The target is a bacterial N-acetyltransferase domain-containing protein. Its binding site spans a β-sheet face, nearby helices and two loops, one serine-rich and one containing proline, lysine and histidine.

Target sequence: MAMNLEFKKINLARDYDFCVAARRDAYVCSFHRDDGFDAFLAGYRERMTTRLTSREWHYLHVWRGGEIVGQLEFRTSSSEPDSGYVHLIYLTPQARGQGLVALLLQHVAHTMQQAGCRRAVLSVSRLNLRALRFYRRCGWRYLGPNPKHAETDFYEYRLPDPA

The starting design is an 88-residue helical minibinder: MLTPREQELWEEAKPWVELADEWIRLYRAGKAGSAEFKAIDAEMTRIRYALEQKYTMKEIIEVLAKELGPDDPRVILMRGFKLAEDQN

The two are predicted to dock like this:
Amino acid sequence: MAMNLEFKKINLARDYDFCVAARRDAYVCSFHRDDGFDAFLAGYRERMTTRLTSREWHYLHVWRGGEIVGQLEFRTSSSEPDSGYVHLIYLTPQARGQGLVALLLQHVAHTMQQAGCRRAVLSVSRLNLRALRFYRRCGWRYLGPNPKHAETDFYEYRLPDPA
Amino acid sequence: MLTPREQELWEEAKPWVELADEWIRLYRAGKAGSAEFKAIDAEMTRIRYALEQKYTMKEIIEVLAKELGPDDPRVILMRGFKLAEDQN
Repeated sequence: MAMNLEFKKINLARDYDFCVAARRDAYVCSFHRDDGFDAFLAGYRERMTTRLTSREWHYLHVWRGGEIVGQLEFRTSSSEPDSGYVHLIYLTPQARGQGLVALLLQHVAHTMQQAGCRRAVLSVSRLNLRALRFYRRCGWRYLGPNPKHAETDFYEYRLPDPA
Repeated sequence: MLTPREQELWEEAKPWVELADEWIRLYRAGKAGSAEFKAIDAEMTRIRYALEQKYTMKEIIEVLAKELGPDDPRVILMRGFKLAEDQN
């Protein structure tokens, strides 16, 4: 019924304004300010445009009942062997607190597993307490500090073996 | 035991490992913005890139883990520097 989520490739021509709003909201959730957001935004559309032609990059909107309720940005490869990298797991404020984030993680994990990944990695701000509680509850393990962005740390998740 | 190739890698990585001790000390002391920290960070980057010209990151991590233990903070830090390049 209305609990069914659809994961669709981002349509940049139509929905880029949603992408900017989502990233700004995620930035504020992570750092409780937005003074560095313009630097992030420089080149964002161009990076996404390039990556949308790749099989390893996934830029998806999460749809429920004809509305975009979330956004996923991740890669099924990284600089480490067997590892994917999660750049964004995002739900709109109205979609939060309903258990949907677990479904987003399931989709990311499944996609990475199908591509041959054994692990996933992400960075998360120490100030994003809700995200930290969620990741820890789901079995993500602290890996170590992010040496290039002092407010964030790396976490890793071991993907289930394929059935 | 390390193969001859791995032993060469280890010898070339040792200066990085020594700097990593100081990097971690300064980081834990809240000195990540200091000129000293930035100089150490820059030199560690130079050494890591030199290693990557000769060895894969997999080889580098495996050798460090064999010599220091897989959970050693300096092994974790090497992984973190590489992962940070994936973020953008």

Its fourth helix makes most of the contacts, and each candidate modifies the working design, the best so far. All structures and outcomes here are computed, not measured in an assay.

How does candidate 1, R79H with G80I, compare with the working design in predicted affinity?

Result: It falls short, with no reliable pose. Binder R79 forms salt bridges with target E80 and E156, which histidine is unlikely to keep. Binder G80 only grazes target P147 and F154, where isoleucine may not fit. Either substitution could be responsible.

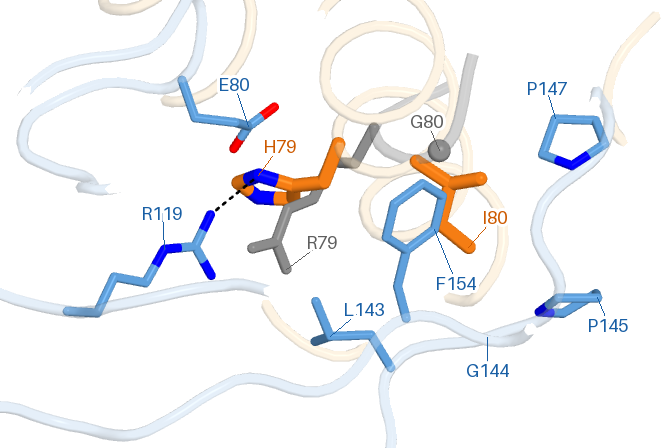
R79H and G80I near target E80, R119, P147 and F154, with old side chains gray, new ones orange and target residues blue. Dashes in these pictures mark polar contacts in a single prediction; the text follows the consensus of the predictions, so the two can differ.

Is candidate 2, F81L, predicted to enhance affinity, reduce it or be neutral?

Result: Neutral. In the fourth helix, F81 rests on target P147 and K148, while leucine keeps only P147. The aromatic ring seems dispensable, but with no gain, F81 stays.

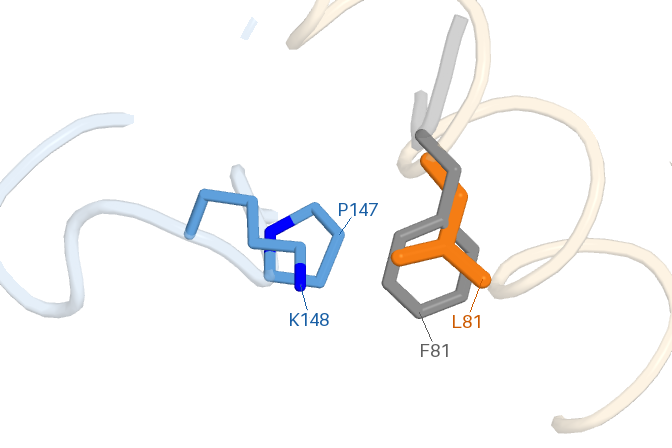
F81L beside target P147 and K148.

Is candidate 3, R79Y with D86K, expected to bind less tightly?

Result: Yes, far less tightly, and its pose is uncertain. Tyrosine removes the charge behind R79's salt bridges. Binder D86 pairs with target R75 and hydrogen-bonds to target S79, so lysine could bring repulsion. The two effects cannot be separated.

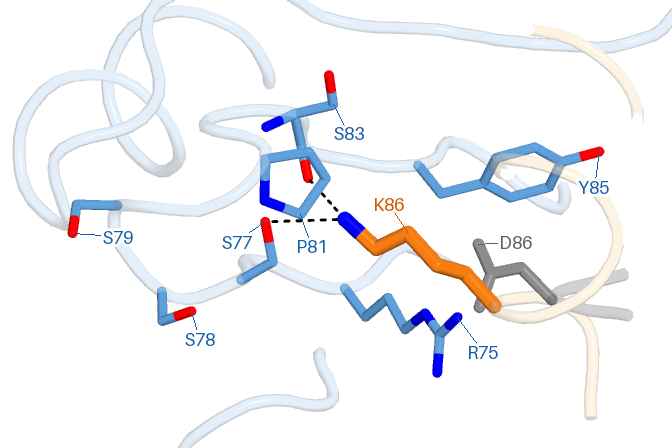
D86K near target R75, S78, S79 and Y85.

How does candidate 4, Q87Y with N88V, rate for predicted affinity: positive, negative or null?

Result: Null, most likely. At the binder's tip, Y87 trades hydrogen bonds with target S123 and N146 for packing on target S123 and H149, and V88 adds packing on target R47. Backbone bonds to target H87 and R51 persist. Gains may offset losses, and neither substitution is kept.

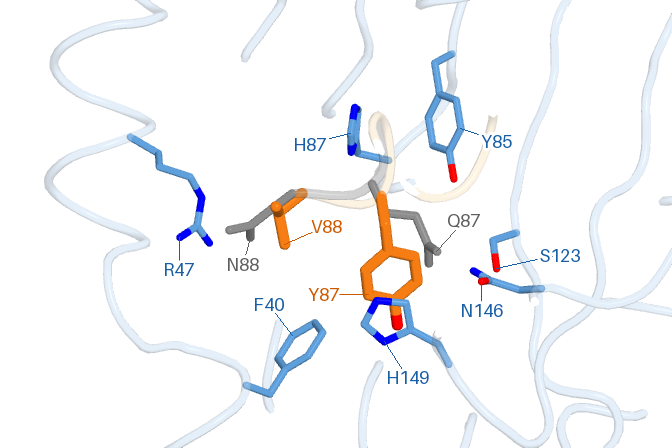
Q87Y and N88V among target R47, H87, S123, N146 and H149.

Where does candidate 5, L83M with D86S, stand in modelled affinity?

Result: Below the working design, without a dependable pose. Binder L83 nestles against target E80, V121 and F154, and flexible methionine may fit less well. Serine at 86 is uncharged and may be too short for aspartate's contacts. Either could explain the loss.

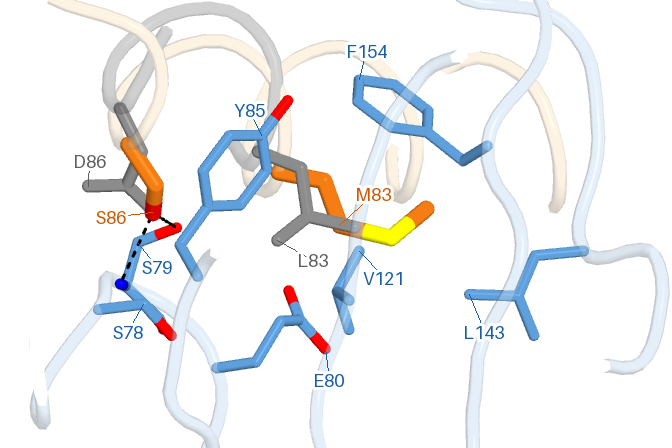
L83M and D86S near target S79, Y85, V121 and F154.

Classify candidate 6, A32Y with K82E, by its predicted effect on affinity.

Result: Affinity-enhancing, and both substitutions enter the working design. In a binder loop, A32 has no lasting contact, whereas Y32 hydrogen-bonds to target R126 and packs on target A150. Binder E82 keeps lysine's contacts with target S79. Tyrosine's reach is a plausible cause, though neither change is tested alone.

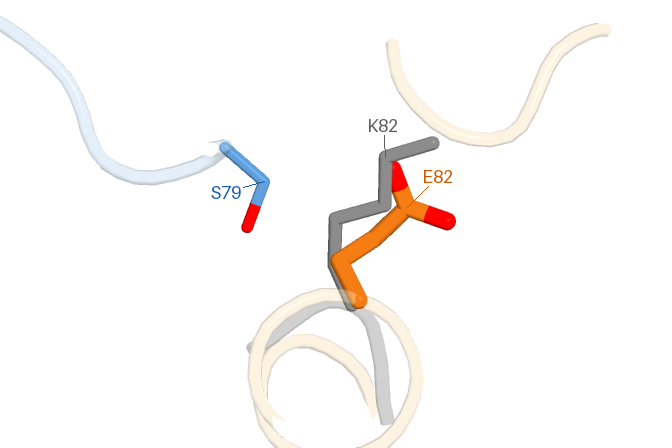
K82E beside target S79.

Will candidate 7, M57K with E82Y, hold the target less tightly in the prediction?

Result: No, much more tightly, and both are carried forward. In the third helix, K57 reaches target P81, where methionine had no stable contact. Binder Y82 loses a backbone bond to target S79 but packs on target S79 and E80. Salt bridges also appear from binder K58 to target D82 and binder D41 to target K148, while binder Y27 loses hydrogen bonds. Broader coverage of the serine-rich loop may explain the pair's gain.

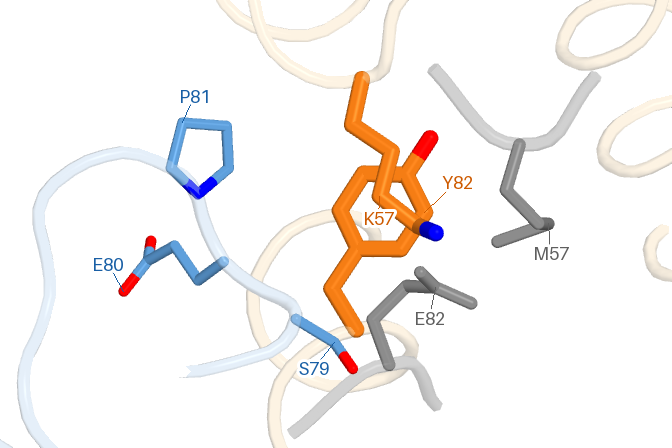
E82Y and M57K near target S79, E80 and P81.

Rate candidate 8, Y32W with E85V, for predicted affinity.

Result: Negative, most likely. Binder W32 packs on target A150 as tyrosine does. In the fourth helix, V85 still touches target S79 but cannot make glutamate's hydrogen bond, and binder Y82 loses contact with that serine. A looser hold on this loop may contribute, though tryptophan could too.

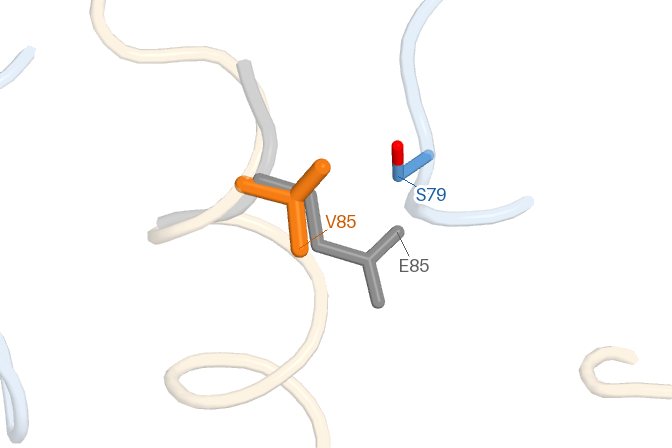
E85V beside target S79.

How does candidate 9, L77Q with Q87E, compare in computed affinity?

Result: It falls far short of the working design. In the fourth helix, L77 packs on target P147, a nonpolar contact that glutamine loses. Binder E87 keeps a hydrogen bond to target H149 and adds bonds to target S123 and N146. The contacts cast suspicion on L77Q.

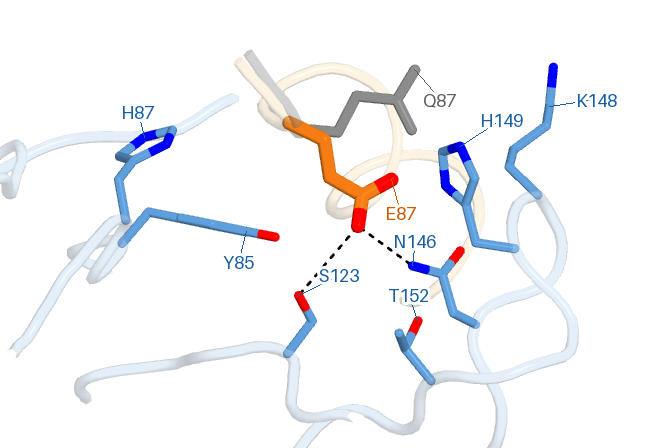
Q87E near target S123, N146 and H149.

Is candidate 10, Q87E alone, predicted to be enhancing, reducing or neutral?

Result: Neutral, so Q87 stays. Glutamate keeps the hydrogen bond to target H149 and adds one to target N146. Since this substitution is tolerated, candidate 9's loss probably comes from L77Q.

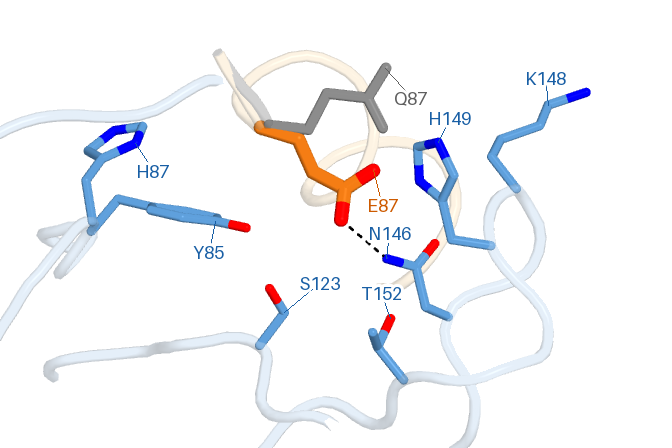
Q87E with target H87, N146 and H149.

Is weaker binding expected from candidate 11, Y49R?

Result: No, about equally tight binding, and Y49 is retained. Neither side chain at this second-helix position holds a contact with the target, which probably explains the indifference.

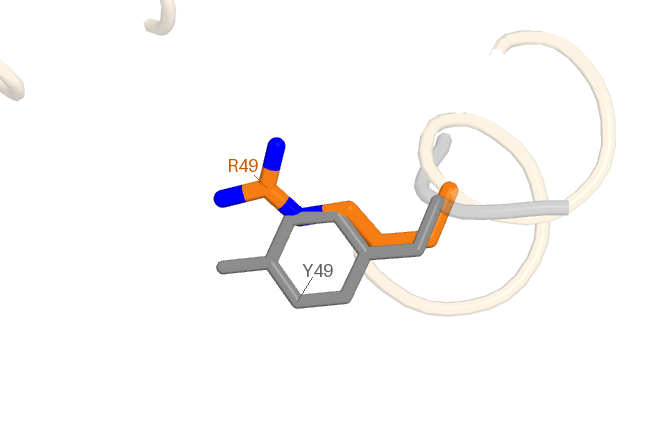
Y49R, with no target residue close enough to draw.

Is candidate 12, A84W, positive, negative or null for modelled affinity?

Result: Strongly negative, most likely. Binder A84 sits against target K148. Tryptophan also reaches target N146, but binder K57, K58 and I76 lose contacts with target P81, D82 and L143. The bulky ring may shift the helix, costing more than it adds.

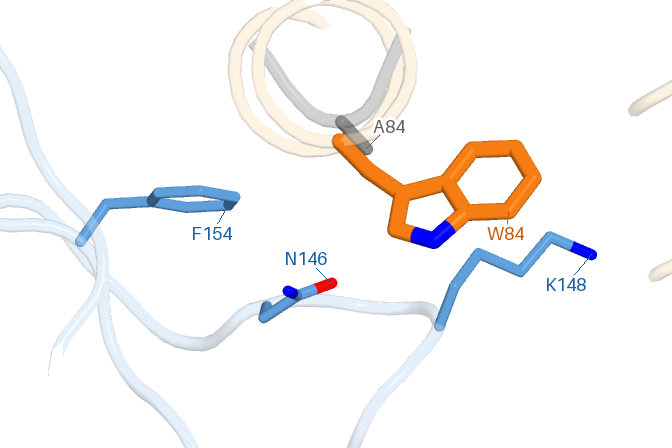
A84W near target N146, K148 and F154.

How does candidate 13, D86Q, measure up in predicted affinity?

Result: It outperforms the working design and replaces it. Glutamine gives up the salt bridge to target R75 but keeps the hydrogen bonds to target S79 and the packing on target S78 and Y85. Binder L83 and Q87 gain backbone bonds to target Y85 and H87, while binder K57 and K58 lose their contacts. A neutral amide may seat the helix end better against the sheet.

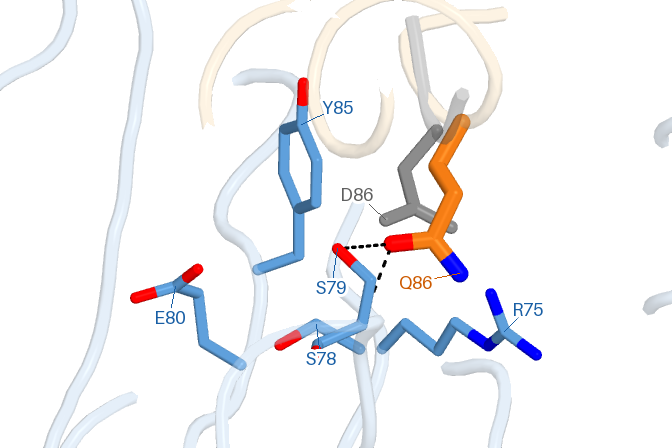
D86Q near target R75, S78, S79 and Y85.

Classify the computed effect of candidate 14, Q86K, on affinity.

Result: Sharply affinity-reducing. Lysine packs on target Y85 and H87 but loses glutamine's bonds to target S79, and the backbone bonds just gained disappear. Losing that anchor and placing positive charge near target R75 may both hurt, consistent with candidate 3.

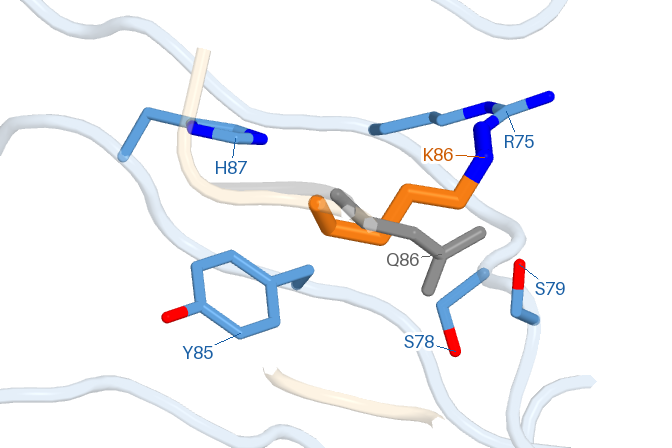
Q86K near target R75, S79, Y85 and H87.

Is the target predicted to be bound less tightly by candidate 15, L83I?

Result: Yes, far less tightly. Isoleucine packs on the same target residues, E80, Y85 and F154, but the backbone bond to target Y85 goes. Binder D41 also loses its salt bridge, and binder Q86 a bond to target S79. Shape seems to matter beyond hydrophobicity, which would also fit the methionine in candidate 5.

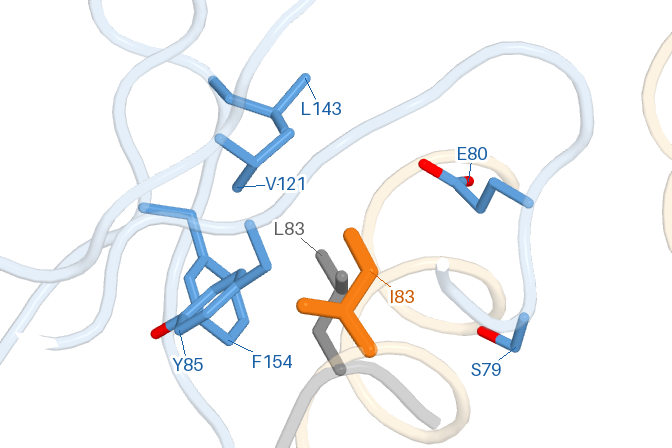
L83I among target E80, Y85, V121 and F154.

Rate candidate 16, Y27E with A84V, for expected affinity.

Result: Strongly negative, most likely. In the first helix, Y27 packs on target P145 and A150 and hydrogen-bonds to the latter's backbone. Glutamate exchanges these for a salt bridge with target R126. Binder V84 adds packing on target P147 and F154, yet binder L83 loses its backbone bond. Lost aromatic packing, crowding at 84, or both may be responsible.

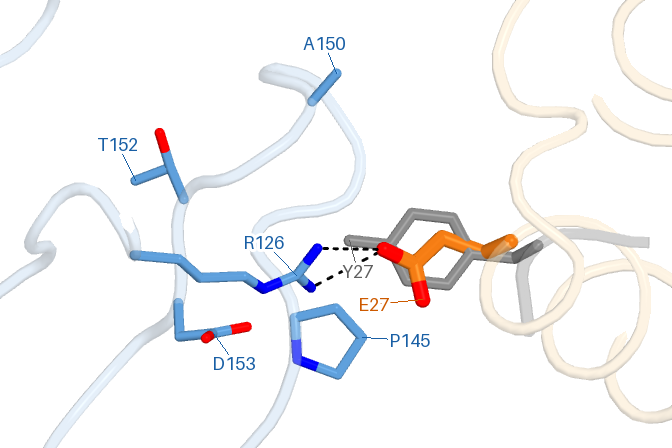
Y27E near target R126, P145 and A150.

How does candidate 17, Q87L with N88Q, compare in predicted affinity?

Result: It falls far short. Binder L87 packs on target Y85 and F154 but loses the hydrogen bonds to target H87, S123 and N146, and binder L83 and D41 lose contacts too. Binder Q88 keeps the backbone bond to target R51. Unlike the tolerated tyrosine and glutamate, leucine has no polar group, which may matter, although N88Q is not tested alone.

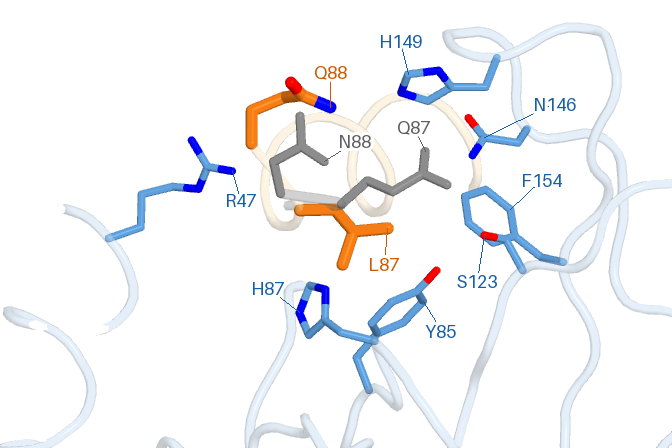
Q87L and N88Q near target Y85, H87, S123, N146 and F154.

The best design overall is candidate 13, carrying A32Y, M57K, K82Y and D86Q. Its modelled interface is confident, and it is predicted to bind far better than the start.

Final sequence: MLTPREQELWEEAKPWVELADEWIRLYRAGKYGSAEFKAIDAEMTRIRYALEQKYTKKEIIEVLAKELGPDDPRVILMRGFYLAEQQN

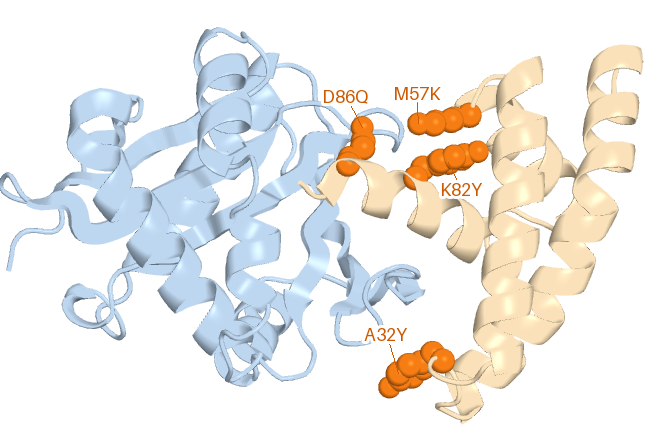
The final complex, target pale blue and binder pale orange, with side chains that differ from the start as orange spheres.

For this target, the predictions favor a closely fitted fourth helix. Binder position 77 suits a nonpolar side chain against target P147, 83 suits leucine against target Y85 and F154, and 84 suits a small residue beside target K148. Glutamine is favored at 86, hydrogen-bonding to target S79, while 81 accepts phenylalanine or leucine.

Paired substitutions give weaker support for arginine at binder 79 near target E80, a side chain with a polar group at 87, and tyrosines at 27 and 32 against target A150. Binder K57 and Y82 arrive with a large predicted gain, but their contacts do not persist in the final model, so their role is uncertain.

The predictions argue against glutamine at binder 77, isoleucine at 83, bulk at 84 and lysine at 86. A new local contact seems a poor trade when it unseats the rest of the interface.